# Reading a Nanobody Interface on a Methionine-Rich Patch

The surface covered here had two parts. A loop running from Met74 to Gly81 offered three consecutive methionines, Met78, Met79 and Met80, along with exposed backbone. Beside it, helical residues Glu83, Met86, Glu89, Thr90, Leu93, Ser94 and Lys97 mixed nonpolar and charged side chains, and Asn56 sat at the edge. The target was a DUF306 domain-containing protein from Mucispirillum, and the binder was a nanobody. Every structure here was modelled, and every effect on binding is a computed judgement, drawn from how a structure prediction model rated the interface, not a measurement.

Target sequence: MKKLILSAVLLSLFIFGCKAGNMEEVINKKEYRLATNPKITIGFDNGSVFGSSGVNSYTGSYSIKNGSITFGNMGSTMMMGLEEDMDNETKYLSSLKESLPVKLDKDNNLLIGEYLFIPREK

Starting nanobody: QVQLQESGGGLVQPGGSLRLSCAASGSSVSDLSMGWYRQAPGKQRELVAAIYPDGSTNYADSVKGRFTISRDNAKNTVYLQMNSLKPEDTAVYYCTARDFSRPGWYWGQGTQVTVSS

Residues are numbered sequentially along each chain shown, not by an antibody scheme. In the starting model, the binder's CDR1 and CDR2 met the methionine loop, its CDR3 reached the helical residues, and framework residue Arg45 formed a salt bridge with target Glu83. The starting nanobody was the first baseline; a mutant replaced it only if it scored above it.

## 1. Ser33 to Trp, Tyr52 to Trp, Pro53 to Trp

Ser33 in CDR1 hydrogen-bonded to the backbone of target Met78. In CDR2, Tyr52 rested against Met78 and Met79 and hydrogen-bonded to the backbone of Met80, while Pro53 also touched Met78. This mutant put tryptophan at all three positions.

Predicted binding was much weaker, and the baseline stayed. The model settled on no reliable arrangement, so the new contacts could not be read. Three bulky side chains probably crowded the loop, though the mutations cannot be separated.

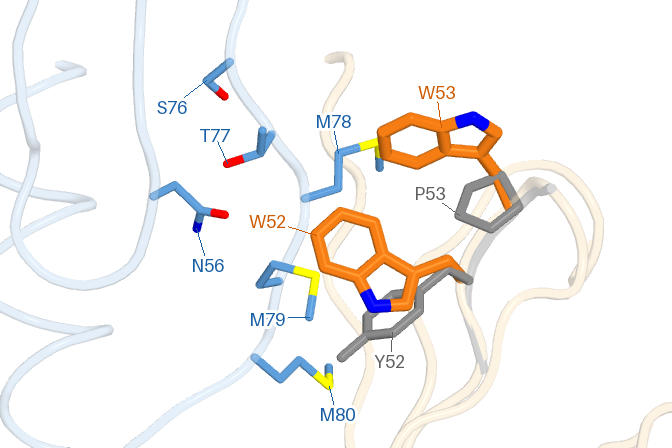
Tyr52 to Trp and Pro53 to Trp near target Met78, Met79 and Met80, with the variant laid onto the earlier design's pose; old side chains are gray, new ones orange and target residues blue. Each close-up shows one of several predicted models, with close polar atoms joined by dashes; the text goes by what most predictions agree on, which may be fewer bonds.

## 2. Thr96 to Ser, Arg98 to Thr

Both residues belonged to CDR3. Thr96 lay against target Met80. Arg98 touched Met86, formed a salt bridge with Glu89 and hydrogen-bonded to Thr90.

This mutant scored below the baseline, which was kept. Its interface was not modelled clearly enough to list new contacts. Threonine at 98 is shorter than arginine and uncharged, so it could not form the salt bridge; that may explain part of the loss, but Ser96 changed too.

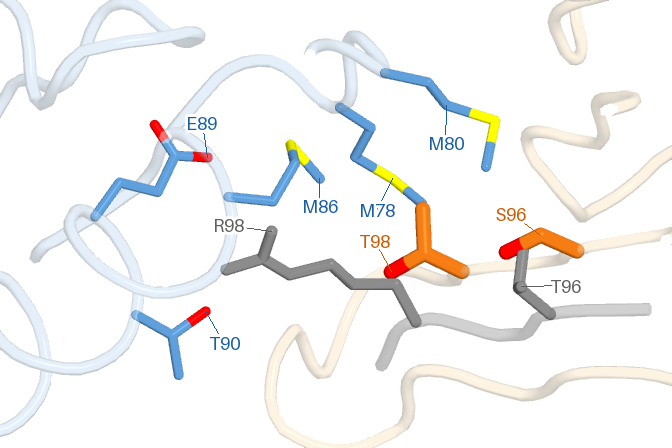
Arg98 to Thr and Thr96 to Ser, with target Met80, Met86, Glu89 and Thr90.

## 3. Ser101 to Tyr, Arg102 to Asn, Trp105 to Met

These three mutations fell near the end of CDR3. Ser101 only grazed target Lys97, and Arg102 had no steady partner. Trp105 lay on Met86 and hydrogen-bonded to Asp87.

Predicted binding was much stronger, so all three mutations entered the baseline. Met105 now touched both Met80 and Met86, while Tyr101 and Asn102 made only slight contact with Met74 and Lys97. Elsewhere, Arg98 gained a hydrogen bond to Ser76, and Phe100 moved from Met78 to Gly75 and paired backbone to backbone with Ser76. A nonpolar Met105 suited its methionine neighbors, but the gain belongs to the set.

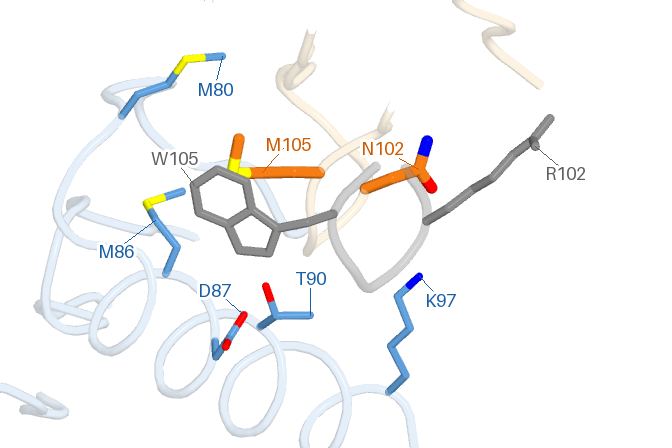
Trp105 to Met and Arg102 to Asn, with target Met80, Met86, Asp87, Thr90 and Lys97.

## 4. Gly35 to Ser, Asp99 to Gly

Gly35, in CDR1, lightly touched target Met80. Asp99, in CDR3, did the same with Met78.

The pair was expected to hurt binding badly, and neither mutation was carried forward. No dependable interface emerged from the model. The old contacts were too slight to explain so large a drop, or to say which mutation mattered more.

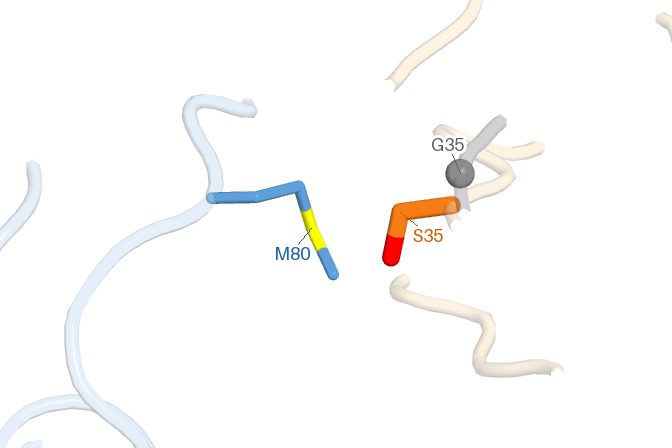
Gly35 to Ser beside target Met80.

## 5. Arg98 to Lys

In the current baseline, Arg98 hydrogen-bonded to target Ser76 and held a salt bridge with Glu89. Lysine kept the positive charge on a different side chain.

This mutant scored above the baseline, and Lys98 was kept. The lysine gave up both polar contacts and lay against Met78 and Met86 instead, while the backbone of Pro103 gained a hydrogen bond to Thr90. Lysine's long nonpolar stem probably suited the methionines.

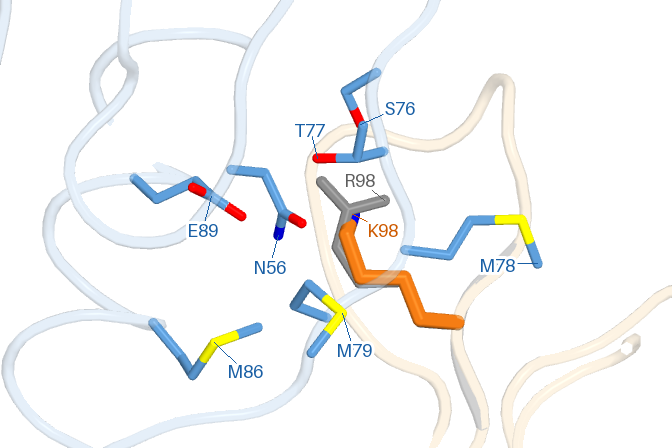
Arg98 to Lys, with target Ser76, Met78, Met86 and Glu89 among the residues drawn.

## 6. Asp31 to Glu

Asp31, in CDR1, sat at the margin, just brushing target Met78. Glutamate kept its negative charge and added length.

Predicted binding was essentially unchanged, so the baseline stood. Glu31 brushed Met78 just as lightly. With the charge preserved and so little contact at stake, a flat result is unsurprising.

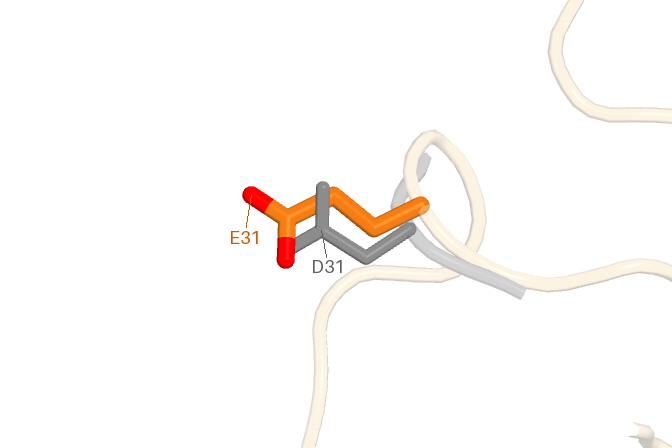
Asp31 to Glu, with no target residue close enough to be drawn.

## 7. Ala50 to Leu, Asp99 to Trp

Ala50, at the start of CDR2, came just within reach of target Met80. Asp99 had its slight contact with Met78. Both replacements were larger and nonpolar.

The combination was expected to reduce affinity sharply, and the baseline was retained. The modelled interface was too uncertain to show where either new side chain went. Added bulk may have disturbed the close fit, but the mutations were not tested apart.

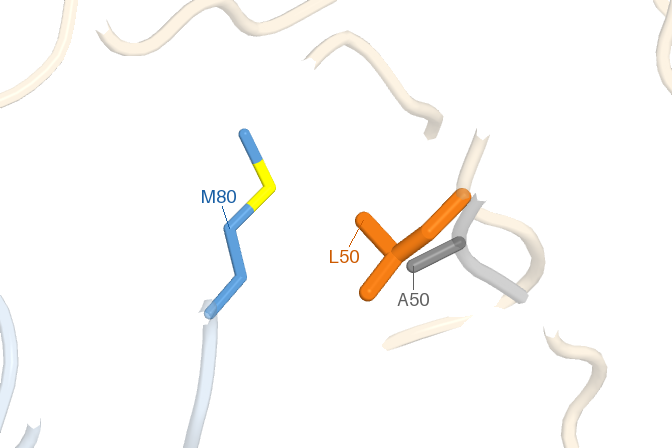
Ala50 to Leu beside target Met80.

## 8. Pro103 to Lys, Met105 to Tyr

Pro103 lay over target Leu93, Ser94 and Lys97, and its backbone hydrogen-bonded to Thr90. Met105 touched Met80 and Met86.

This mutant scored below the baseline and was set aside. Tyr105 kept both methionine contacts and added hydrogen bonds to Asn56, Glu89 and the backbone of Met79. Lys103 kept the backbone bond and its contacts with Leu93 and Lys97, but lost Ser94. Placing a positive charge beside Lys97 probably cost something, despite the extra bonds at 105.

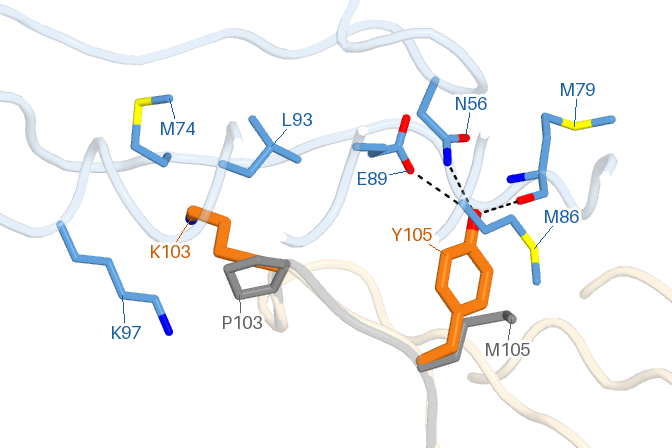
Met105 to Tyr and Pro103 to Lys, with target Asn56, Met79, Met86, Glu89, Leu93 and Lys97 among the residues drawn.

## 9. Phe100 to Gln, Pro103 to Ser, Gly104 to Leu

Phe100 rested on target Gly75 and Ser76 and paired with Ser76 through the backbone. Pro103 covered Leu93, Ser94 and Lys97, with its backbone bond to Thr90, and Gly104 just met Thr90.

Predicted binding was far weaker, and none of the three was adopted. Gln100 kept the backbone pairing and shifted onto Met78. Ser103 kept Thr90 and Leu93 but lost Ser94 and Lys97, perhaps because serine is smaller and offers less nonpolar surface. Leu104 changed little in contact, and the blame cannot be divided.

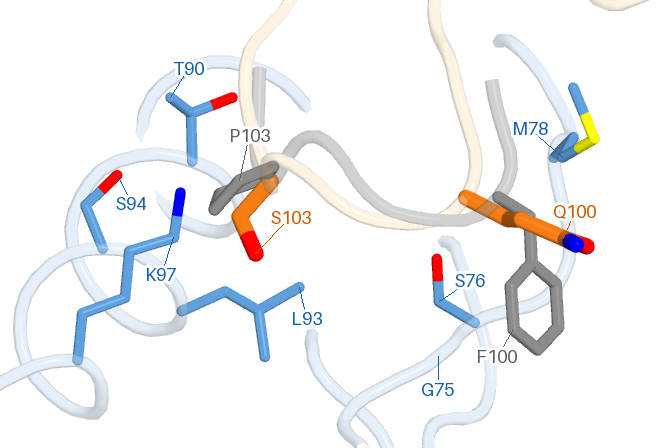
Pro103 to Ser and Phe100 to Gln, with target Gly75, Ser76, Met78, Thr90, Leu93, Ser94 and Lys97.

## 10. Ala50 to Pro, Tyr52 to His, Asp99 to Pro

Ala50 and Asp99 made only marginal contact with target Met80 and Met78, respectively. Tyr52 lay against Met79.

The trio was expected to hurt substantially, so the baseline did not change. Yet each mutated position kept its old neighbor, and Phe100 even gained Met78. The Thr90 hydrogen bond passed from the backbone of Pro103 to that of Gly104. These contacts do not account for the size of the drop.

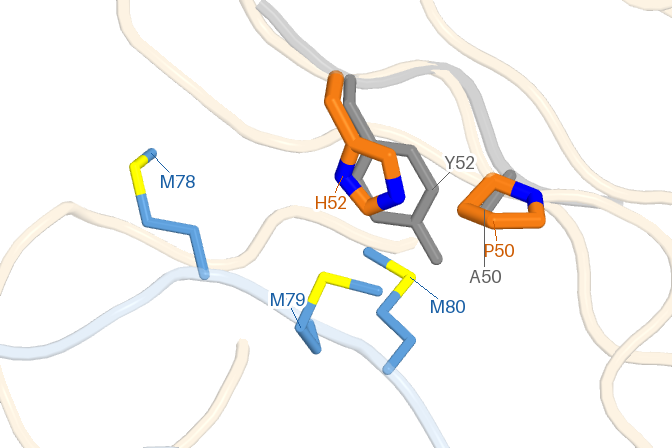
Tyr52 to His and Ala50 to Pro, with target Met78, Met79 and Met80.

## 11. Ser33 to Ile

Ser33 hydrogen-bonded to the backbone of target Met78 and also touched that residue directly. Isoleucine is larger and nonpolar.

Alone, this mutation made predicted binding much weaker, and Ser33 stayed. No trustworthy new contacts could be assigned. Isoleucine's side chain cannot hydrogen-bond, so the link to Met78 was probably missed.

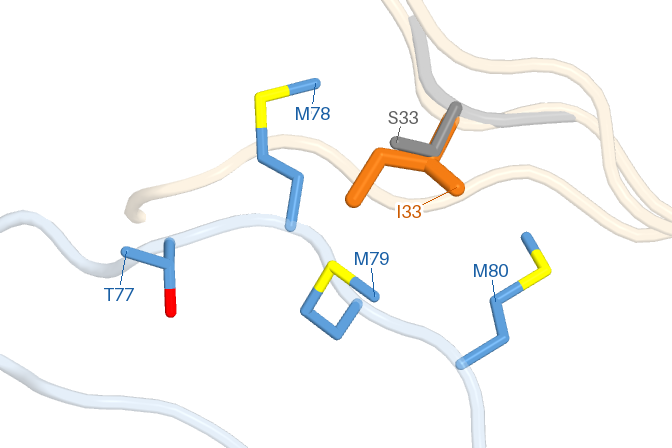
Ser33 to Ile near target Thr77, Met78, Met79 and Met80, with the variant laid onto the earlier design's pose.

## 12. Pro103 to Lys

This mutant tested Lys103 without a change at 105. Pro103 still covered target Leu93, Ser94 and Lys97 and used its backbone to reach Thr90.

It scored far below the baseline, and proline was retained. Only the backbone bond to Thr90 survived at 103. Lys98 gained a salt bridge with Glu89, but Phe100 lost its contact and backbone pairing with Ser76, and Arg45 lost its backbone bond to Glu83. Repulsion between Lys103 and Lys97 is again a likely contributor.

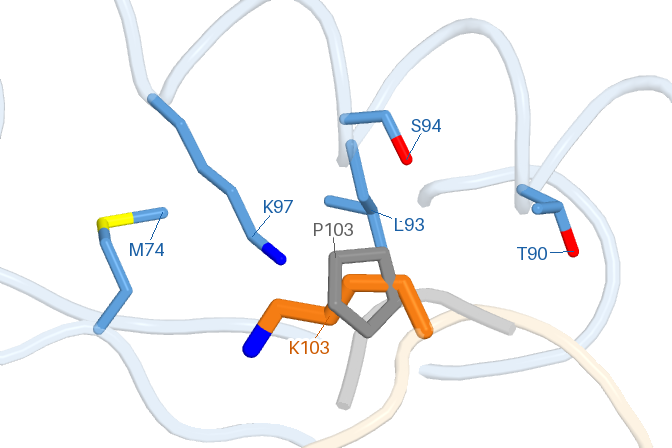
Pro103 to Lys, with target Thr90, Leu93, Ser94 and Lys97 among the residues drawn.

## 13. Phe100 to Gln, Met105 to Phe

Phe100 touched target Gly75 and Ser76, with backbone pairing to Ser76. Met105 bridged Met80 and Met86.

This mutant was expected to enhance affinity, and both mutations joined the baseline. Gln100 kept the backbone pairing and now lay against Met78; Phe105 held both methionines. Framework residues Tyr37 and Trp107 gained Met86, and Thr96 regained Met80, although the Pro103 bond to Thr90 was lost. An aromatic, nonpolar Phe105 probably suited the methionines, but the two mutations share the credit.

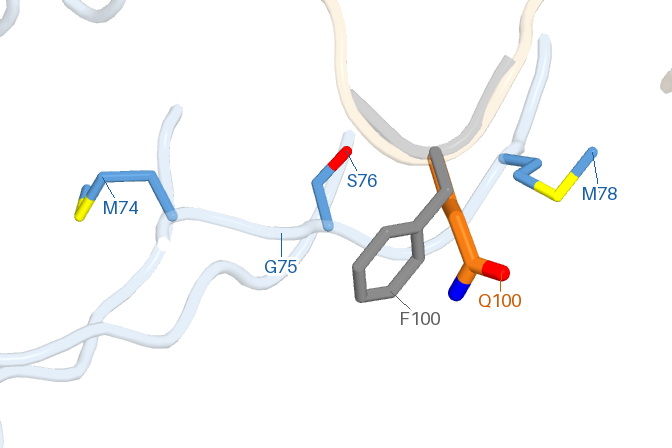
Phe100 to Gln, with target Met74, Gly75, Ser76 and Met78.

## 14. Ala97 to Leu, Asp99 to Gly, Phe105 to Gly

Ala97 met target Met80 only lightly, and Asp99 skirted Ser76 and Met78. Phe105 rested on Met80 and Met86.

Predicted binding was weaker, and the baseline held. Leu97 and Gly99 kept their slight contacts. Gly105 lost both methionines, though its backbone bonded to Thr90. Glycine has no side chain to replace phenylalanine's nonpolar surface, a plausible but not isolated cause.

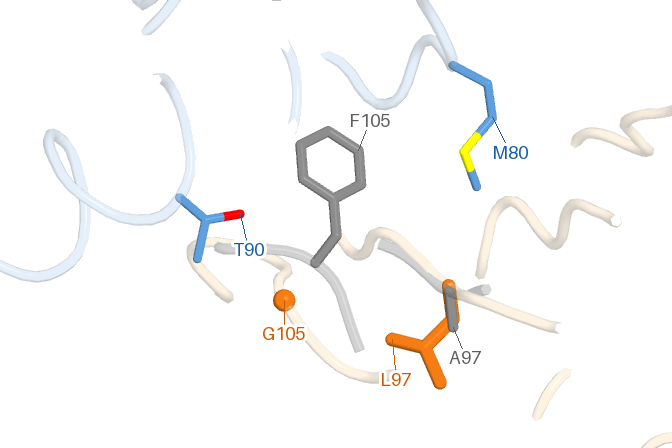
Phe105 to Gly and Ala97 to Leu near target Met80 and Thr90, with the old binder laid onto the new pose.

## 15. Asp99 to Ile

Asp99 made light contact with target Ser76 and Met78. Here it changed alone, from a charged side chain to a nonpolar one.

The mutant scored below the baseline, so aspartate stayed. Ile99 still grazed Met78 but no longer reached Ser76. So small a contact change does not really explain the loss.

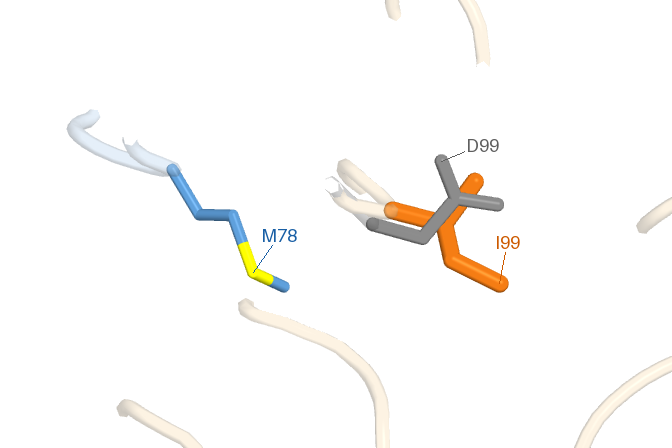
Asp99 to Ile beside target Met78.

## 16. Ser33 to Arg

Ser33 retained its hydrogen bond to the backbone of target Met78 and its contact with that residue. Arginine brought length and a positive charge.

This single mutation was expected to reduce affinity greatly and was not kept. Again, the model gave no clear placement. Arginine can hydrogen-bond, so lost polarity is not the obvious problem; its size is a likelier one.

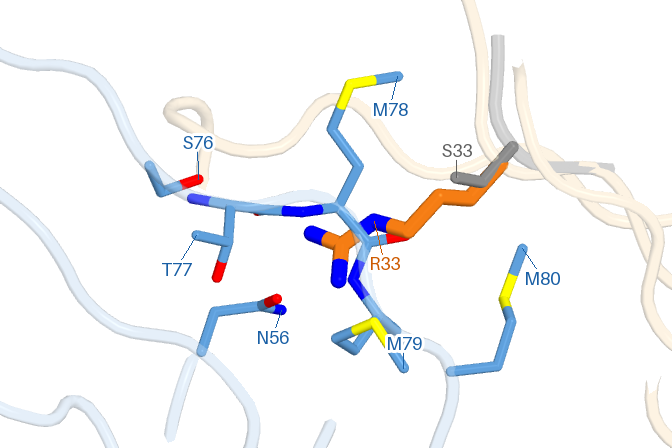
Ser33 to Arg, with target Met78, Met79 and Met80 among the residues drawn, and the variant laid onto the earlier design's pose.

## 17. Thr96 to Leu, Gln100 to Tyr, Tyr101 to Phe

Thr96 lay on target Met80. Gln100 touched Met78 and paired with the Ser76 backbone, while Tyr101 skimmed Met74.

Together these mutations scored below the baseline, which was unchanged. Leu96 kept Met80 and Phe101 still skimmed Met74. Tyr100 kept the backbone pairing but exchanged Met78 for Gly75 and Ser76. Phe105 also lost Met80, and Arg45 lost its backbone bond to Glu83. Bulk at 96 or 100 may have shifted these neighbors, but no one mutation can be blamed.

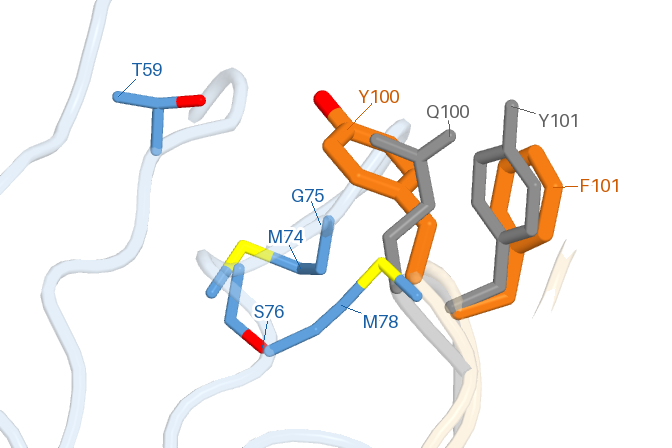
Gln100 to Tyr and Tyr101 to Phe, with target Met74, Gly75, Ser76 and Met78 among the residues drawn.

## 18. Gln100 to Asn

Gln100 contacted target Met78 and paired through its backbone with Ser76. Asparagine has the same amide group on a shorter side chain.

Predicted binding was about the same, so Gln100 remained. Asn100 preserved both contacts, which fits the close chemical likeness of the two residues.

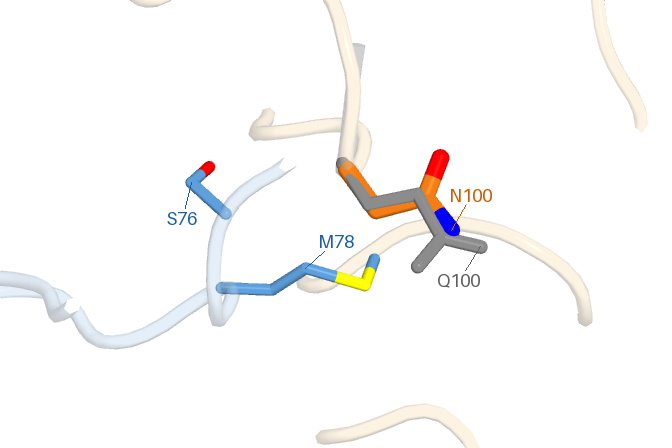
Gln100 to Asn, with target Ser76 and Met78.

## The final design

The best design overall was the baseline set by mutant 13. It carried Lys98, Gln100, Tyr101, Asn102 and Phe105, and its predicted binding was much stronger than that of the starting nanobody.

Final nanobody: QVQLQESGGGLVQPGGSLRLSCAASGSSVSDLSMGWYRQAPGKQRELVAAIYPDGSTNYADSVKGRFTISRDNAKNTVYLQMNSLKPEDTAVYYCTAKDQYNPGFYWGQGTQVTVSS

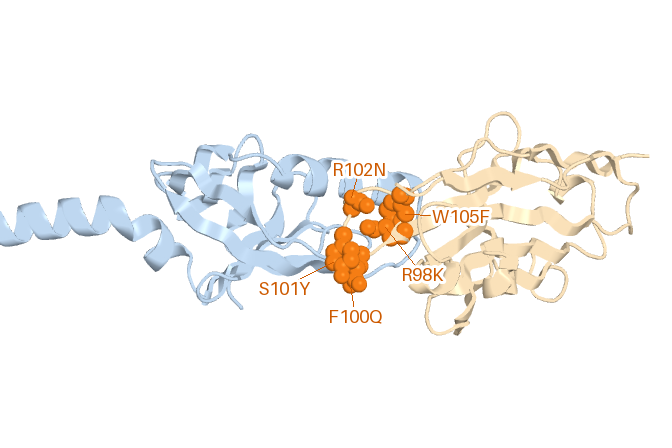
The whole final complex, with the target pale blue, the binder pale orange and the side chains that differ from the start as orange spheres.

## What this target wants from a binder

The predictions favor a compact, mostly nonpolar surface over the target's methionines, with polar contacts at selected points. Binder position 33 should stay a small serine that can reach the Met78 backbone: isoleucine and arginine each did great harm alone. At 105, the predictions favor a nonpolar side chain for Met80 and Met86, with phenylalanine in the best design, although it was never tested alone.

Position 98 favors lysine, whose swap from arginine helped by itself. Position 100 accepts glutamine or asparagine, with backbone pairing to Ser76 and contact with Met78. Proline at 103 suits the Leu93, Ser94 and Lys97 surface; a lysine there is best avoided. Asp99 is worth keeping, since isoleucine alone hurt, even though its contacts do not show why.

Other lessons are less certain. Large side chains at 50 and 52 appeared only in losing combinations, so caution is sensible but the cause is unproven. Tyr37, Arg45, Leu47 and Trp107 supplied framework contacts throughout the final interface, but they were never mutated, so how much each matters remains open.